Student: How does a nanobody grip a surface that mixes acidic side chains and exposed backbone with greasy methionine, proline and tyrosine? That is the problem at this site on the Lrp/AsnC ligand binding domain-containing protein from a Paracoccaceae bacterium.

The target is: MHCVFVQFRCTPGRTYEVATAIYDREIVSELFSTSGEWDLIAKVYVPDGADIGHYLSENLFDVPGISRTLTTMTFKAF

The starting binder is: QVQLVESGGGLVQAGGSLRLSCAASGSISSLRMMGWYRQAPGKQRDFLAVILRSERTTYADSVKGRFTISRDNAKNTAYLQMNSLKVEDTAVYYCAANEPANRRDLYWGQGTQVTVSS

Here is the predicted structure of the unmutated complex.
Amino acid sequence: MHCVFVQFRCTPGRTYEVATAIYDREIVSELFSTSGEWDLIAKVYVPDGADIGHYLSENLFDVPGISRTLTTMTFKAF
Amino acid sequence: QVQLVESGGGLVQAGGSLRLSCAASGSISSLRMMGWYRQAPGKQRDFLAVILRSERTTYADSVKGRFTISRDNAKNTAYLQMNSLKVEDTAVYYCAANEPANRRDLYWGQGTQVTVSS
Repeated sequence: MHCVFVQFRCTPGRTYEVATAIYDREIVSELFSTSGEWDLIAKVYVPDGADIGHYLSENLFDVPGISRTLTTMTFKAF
Repeated sequence: QVQLVESGGGLVQAGGSLRLSCAASGSISSLRMMGWYRQAPGKQRDFLAVILRSERTTYADSVKGRFTISRDNAKNTAYLQMNSLKVEDTAVYYCAANEPANRRDLYWGQGTQVTVSS
């Protein structure tokens, strides 16, 4: 499995609702609320060799109330 | 410990179909992801498809439209329906799965041989 981090900006006033829906997605390992420009950050494991963009779109990005995402790819765990 | 056993491989003519099964057993409460990979001699292991407990699926572009992954959560079993088989599909097919306690690492089956003749 390959580890990626996804940051979310939510529609104003809907962050708790969106966080609950994201947390219920089985691909989400951990979810935190964050300060600053982004509202949430998730840790996600993606099957090795799968298209990361398709995998996230099909399993995560269909949650209503997400306004923006930023995916940070990782290369090596220490 | 989780054990994965593939079955349903064999010899088939090009244009034919096969259905692979992967039965999971051992000390498991549930499996999250179940998936299929393949490896031809001298090549890297290729991703084919994955299915989640929710039955959401993701396919490699090379098999989309020809292969269908499914699962039976009550039996801890995944299936790969392979249609319109080509000689290029000849490989050892491996089942993979993970469990809730370890989402990073995969359990692997021993593999089942699929041979497509022209």

Tutor: All structures and binding effects here are computed, not measured. Numbering runs sequentially along each chain, not by an antibody scheme. Initially, the binder's CDR2 loop meets target E26, I27 and the helix around Y55. CDR3 lies against target M1 and Y45, while framework Y37 and F47 cover the target's P47 to A50 loop.

Student: Is the M33L, E99L, L106M mutant expected to keep, gain or lose binding?

Tutor: It likely gains, and becomes the best design so far. In CDR1, L33 keeps target P47 but leaves M1, which binder M106 still covers. Binder K64 gains a salt bridge to target E58. Position 99 has no steady contact either way, and no single mutation can take the credit.

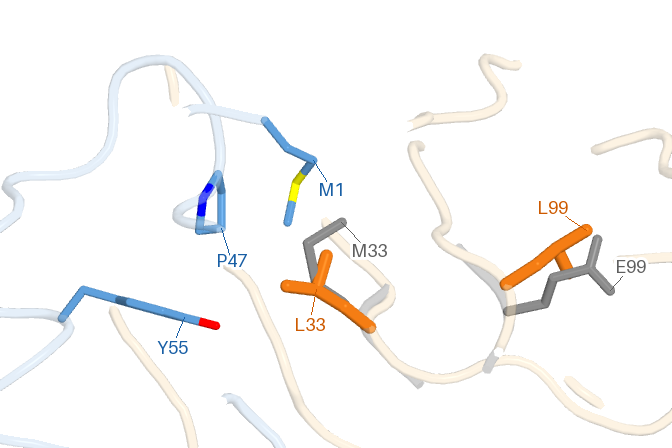
M33L and E99L with target M1, P47 and Y55; old side chains are gray, new ones orange and target residues blue. Only one of the repeated predictions is pictured each time, with dashes for its possible hydrogen bonds; the text counts only contacts that most of the models share.

Student: Do R32Y, L33I and R104S damage binding?

Tutor: No, predicted binding is stable, though they are not carried forward. Binder Y32 keeps arginine's hydrogen bond to the backbone of target E26, I33 trades target P47 for M1, and S104 still touches target Y45. Neither arginine seems essential here.

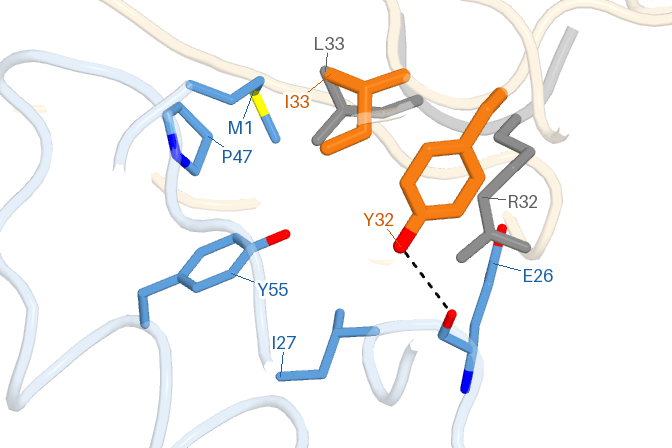
L33I and R32Y with target M1, E26 and P47.

Student: Would you keep or drop R53Y, S54E, R103G?

Tutor: Drop it; modelled binding suffers. Binder positions 53 and 54 lose their hydrogen bonds to target E26, and G103 gives up the packing against target S29 and Y45. Placing glutamate near an acidic residue may add repulsion.

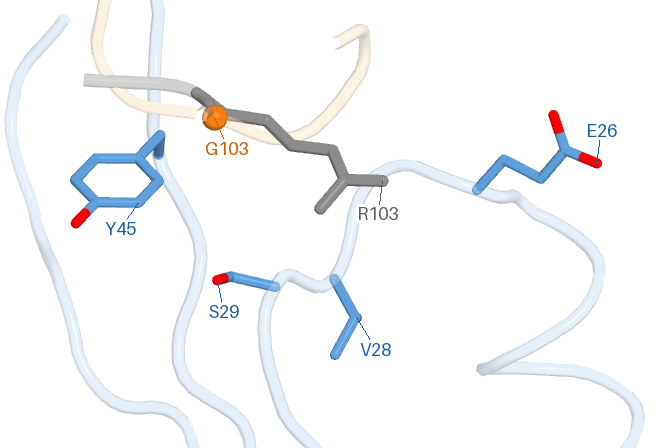
R103G with target E26, S29 and Y45.

Student: True or false: R56G with R104W weakens binding.

Tutor: True, it is predicted to weaken. Binder W104 spreads over target C3, Y45 and A77, but G56 loses the salt bridge to target D62 and the hydrogen bond to E58's backbone. The CDR2 loss may outweigh the CDR3 gain.

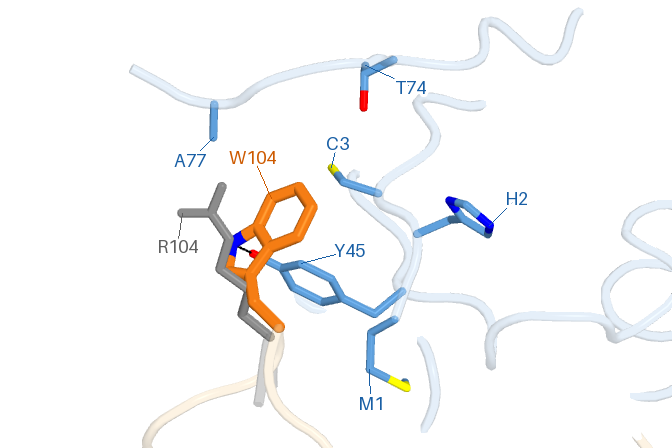
R104W with target C3, Y45 and A77.

Student: Would the R56D, R104D mutant outcompete the best design so far?

Tutor: No, it would plausibly lose badly. No reliable bound arrangement emerges. Two acids replacing arginines may suit this acidic site poorly, but that is inference.

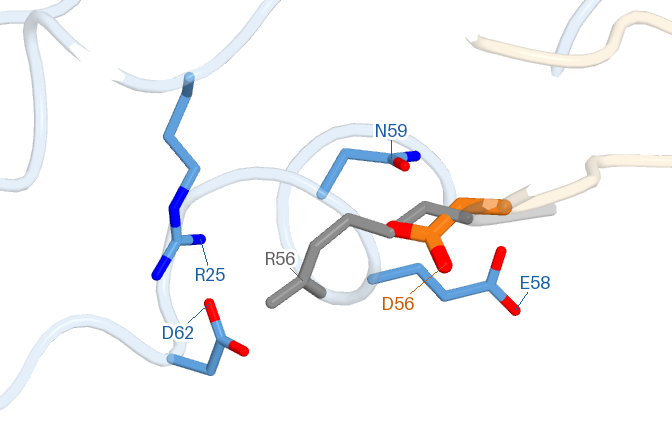
R56D with target R25, E58 and D62.

Student: After R32M and L52N, does the binder attach better?

Tutor: Yes, it is expected to, and both mutations are carried forward. Binder L52 rested against target E26 and I27; N52 keeps I27 and hydrogen-bonds to the backbone of target R25. A small amide plausibly suits that exposed backbone. Binder M32 only grazes target E26, while R53 exchanges its backbone hydrogen bond to E26 for a salt bridge.

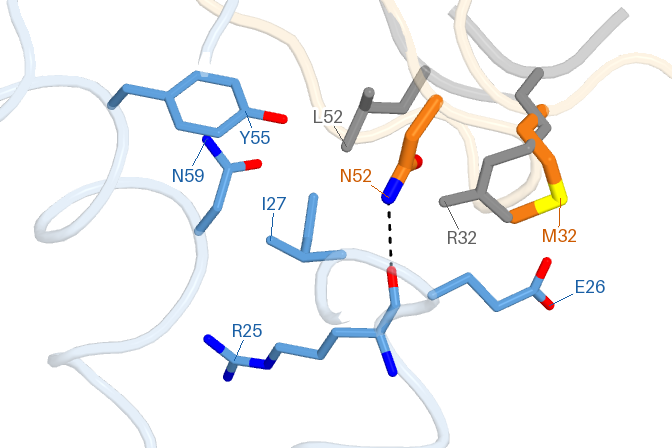
L52N and R32M with target R25, E26 and I27.

Student: What is expected of L33I with N52H: binding kept, gained or lost?

Tutor: Likely a large loss, with no dependable placement on the target. Since I33 appeared in a neutral mutant, suspicion falls on replacing binder N52, the partner of target R25's backbone.

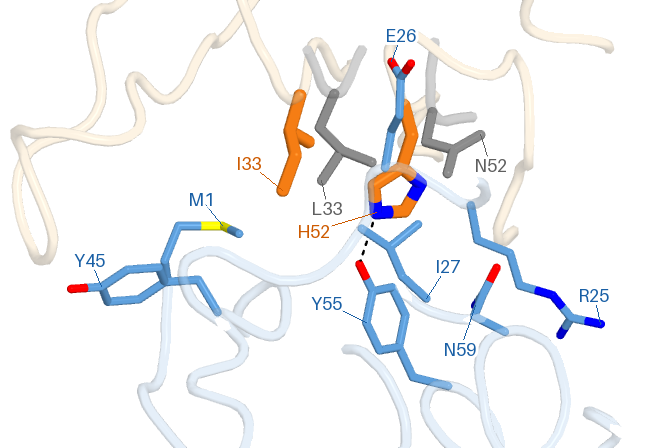
N52H and L33I with target M1, R25 and I27.

Student: Assess whether R56Q with D105W damages binding.

Tutor: It does, severely, in the prediction. The complex is too uncertain to read. Glutamine cannot reproduce binder R56's salt bridge to target D62, and tryptophan adds bulk where binder D105 only brushed target M1; either could matter.

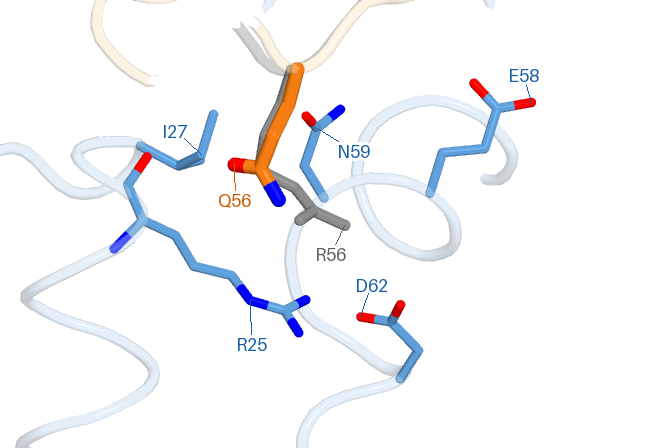
R56Q laid onto the earlier design's pose, with target R25, E58 and D62.

Student: Is the N52Y, R104G mutant one to keep?

Tutor: Drop it; computed binding falls sharply, leaving no trustworthy contacts. Tyrosine may forfeit binder N52's bond to target R25, while glycine removes the side chain lying on target Y45 and could loosen CDR3.

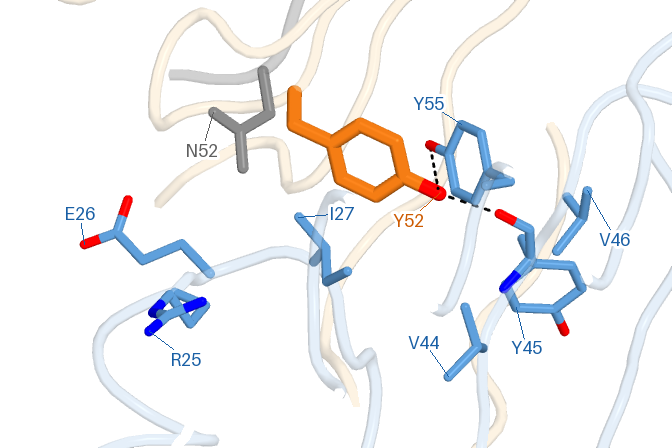
N52Y with target R25, E26, I27 and Y55.

Student: True or false: L33S, R56K and R104Q make a weaker binder.

Tutor: True, it is predicted to be far weaker, and its position is unresolved. Lysine preserves the charge at binder position 56, but that does not rescue this combination. Serine at 33 also offers less greasy surface to target M1.

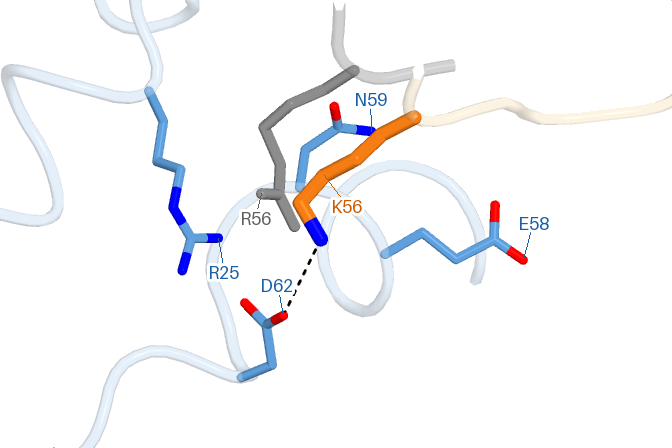
R56K with target R25, E58 and D62.

Student: Would N52Y, S54Y, R56T beat the best design so far?

Tutor: No, plausibly it would lose. Binder Y52 does fit, hydrogen-bonding to target Y55, and Y54 and T56 both bond to target E26. But the bond to target R25's backbone disappears, as do the salt bridges to E26 and D62. The new contacts apparently do not compensate.

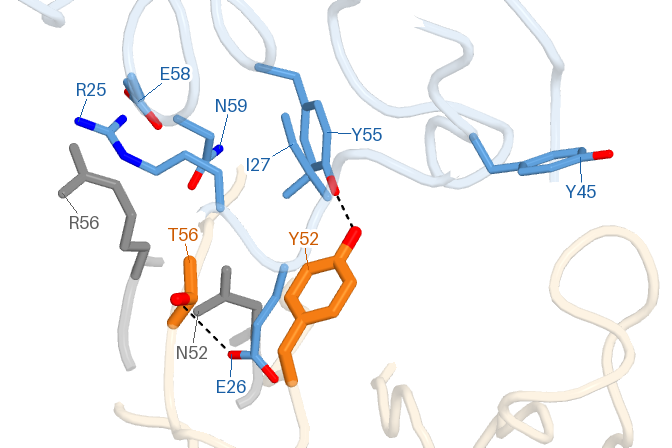
N52Y and R56T with target R25, E26 and Y55.

Student: Does the binder hold on better after R53H and R104S?

Tutor: No, it is modelled to hold far less well. Binder H53 replaces the salt bridge to target E26 with a hydrogen bond, while S104 keeps its contacts with target M1 and Y45. S104 also appeared in a neutral mutant, so the lost charge at 53 is the likelier cause.

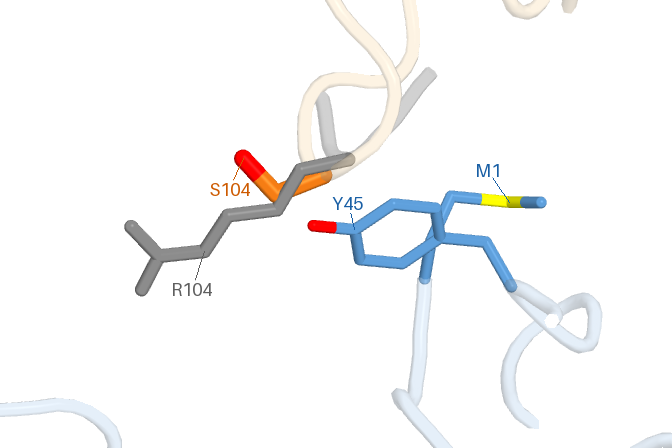
R104S with target M1 and Y45.

Student: Should T58L with M106I keep, gain or lose binding?

Tutor: It likely loses a great deal, and no convincing complex forms. Binder T58 lay against target Y55 and hydrogen-bonded to N59; leucine lacks its hydroxyl. Branched I106 might also fit target M1 less well than flexible methionine.

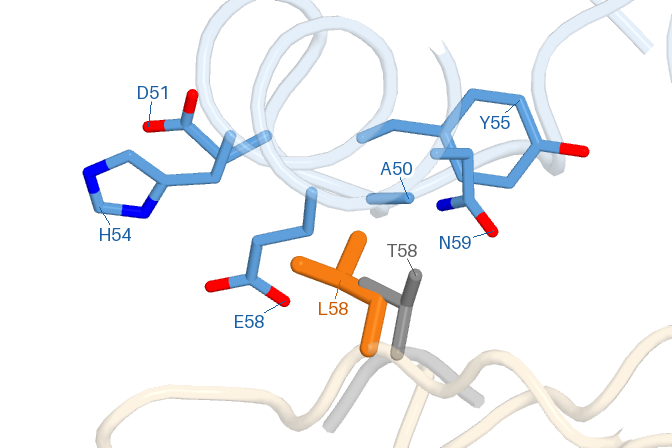
T58L with target Y55, E58 and N59.

Student: Are V50Y, R53I and T58W damaging?

Tutor: Yes, predicted binding suffers greatly, and the binder finds no clear seat. Its small V50 and T58 both touched target Y55, so large rings may crowd that spot. Isoleucine also cannot form a salt bridge with target E26.

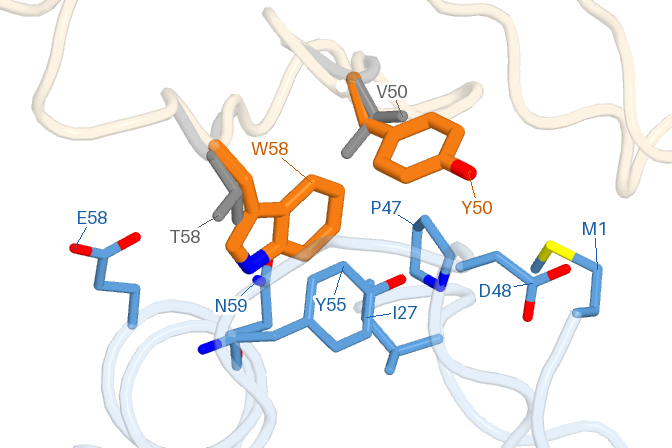
T58W and V50Y laid onto the earlier design's pose, with target P47, Y55 and N59.

Student: Keep or drop N98K with R103F?

Tutor: Drop it; expected binding is far worse, with no reliable geometry. Phenylalanine's ring cannot replace binder R103's hydrogen bonds to the target backbone from E26 to V28, and K98 brings charge near target M1. The cause remains open.

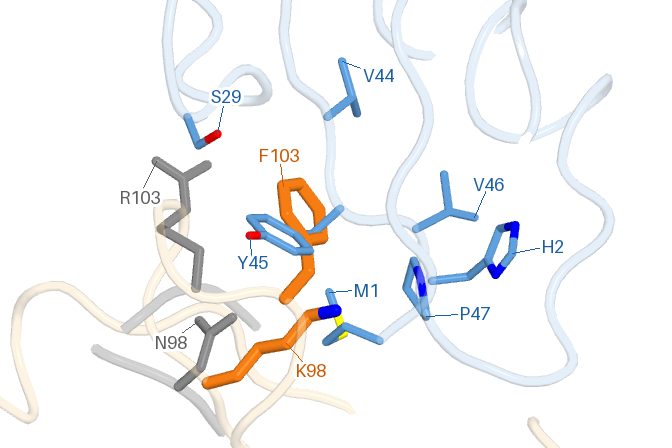
R103F and N98K laid onto the earlier design's pose, with target M1, S29 and Y45.

Student: True or false: M32N with R103P weakens the binder.

Tutor: False, it is predicted to bind more strongly and becomes the best design so far. Binder P103 keeps only the packing on target Y45, N32 has no steady contact, and R56 gains target I27 but loses D62. These contacts don't explain the gain. Proline may stiffen CDR3 helpfully, and arginine's bonds at 103 are evidently dispensable here.

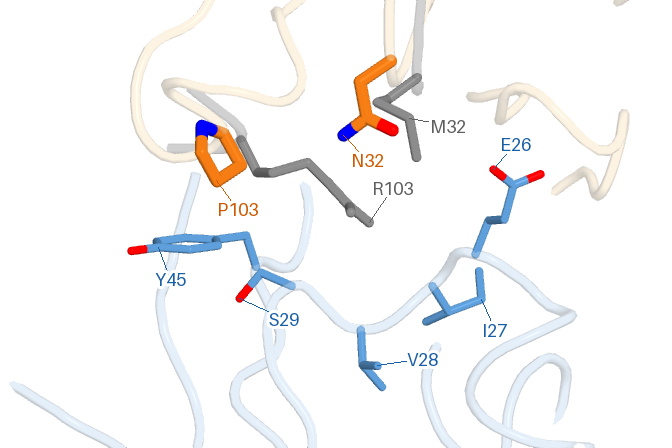
R103P and M32N with target E26, S29 and Y45.

Student: Would the L33P, V50F mutant outcompete that design?

Tutor: No, plausibly it would lose by a wide margin. Binder F50 still touches target P47, but P33 and F47 lose it, and binder N52 and S54 lose hydrogen bonds to target E26. Proline's backbone constraint or phenylalanine's bulk may displace CDR2.

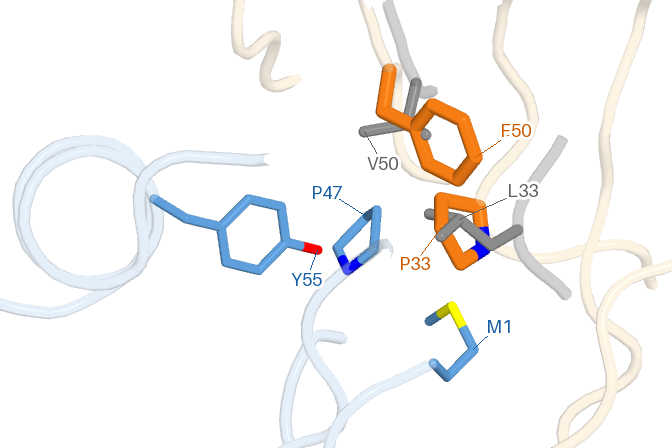
L33P and V50F with target M1, P47 and Y55.

Student: With S54G and P103L, does the binder attach better?

Tutor: No, less well, by prediction. Binder L103 reaches target V28 and S29 as well as Y45, but G54 makes no steady contact, and both it and N52 lose their hydrogen bonds to target E26. Extra packing seems not to repay that loss.

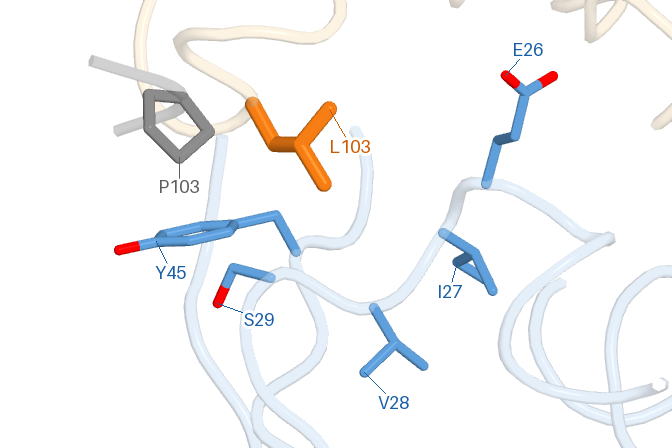
P103L with target V28, S29 and Y45.

Student: Which design is best overall?

Tutor: The one carrying R32N, M33L, L52N, E99L, R103P and L106M relative to the start. Its predicted binding is far better, and its modelled interface is confident.

Its sequence is: QVQLVESGGGLVQAGGSLRLSCAASGSISSLNLMGWYRQAPGKQRDFLAVINRSERTTYADSVKGRFTISRDNAKNTAYLQMNSLKVEDTAVYYCAANLPANPRDMYWGQGTQVTVSS

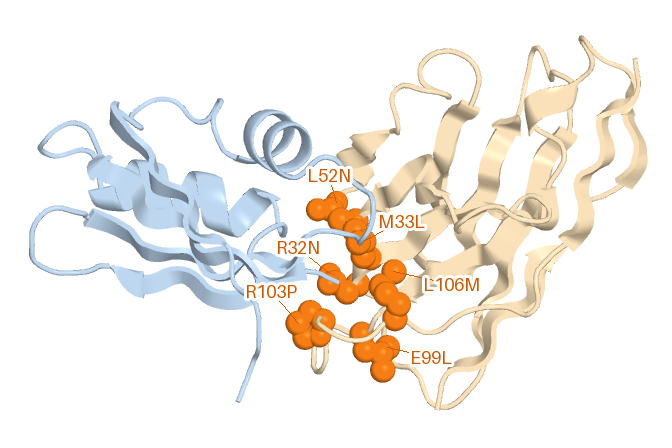
The whole final complex, with the target pale blue, the binder pale orange and side chains that differ from the start as orange spheres.

Student: What does this target want from a binder?

Tutor: The predictions favor a polar CDR2 around target R25 and E26: a small amide at binder 52 for the backbone, with arginine at 53 and serine at 54 for the glutamate. They also favor keeping binder R56, T58 against target Y55 and N59, and K64 opposite target E58.

Beside that, they favor moderate hydrophobic side chains at binder 33, 50 and 106 over target M1 and P47, supported by framework Y37 and F47, with binder P103 and R104 against target Y45. Binder position 32 accepts varied chemistry.

They disfavor added acids at binder 54, 56 or 104, rings at 50 or 52, bulk at 58, and trading CDR2's polar contacts for more CDR3 packing. Because every mutant combines mutations, each of these single-position preferences remains an inference.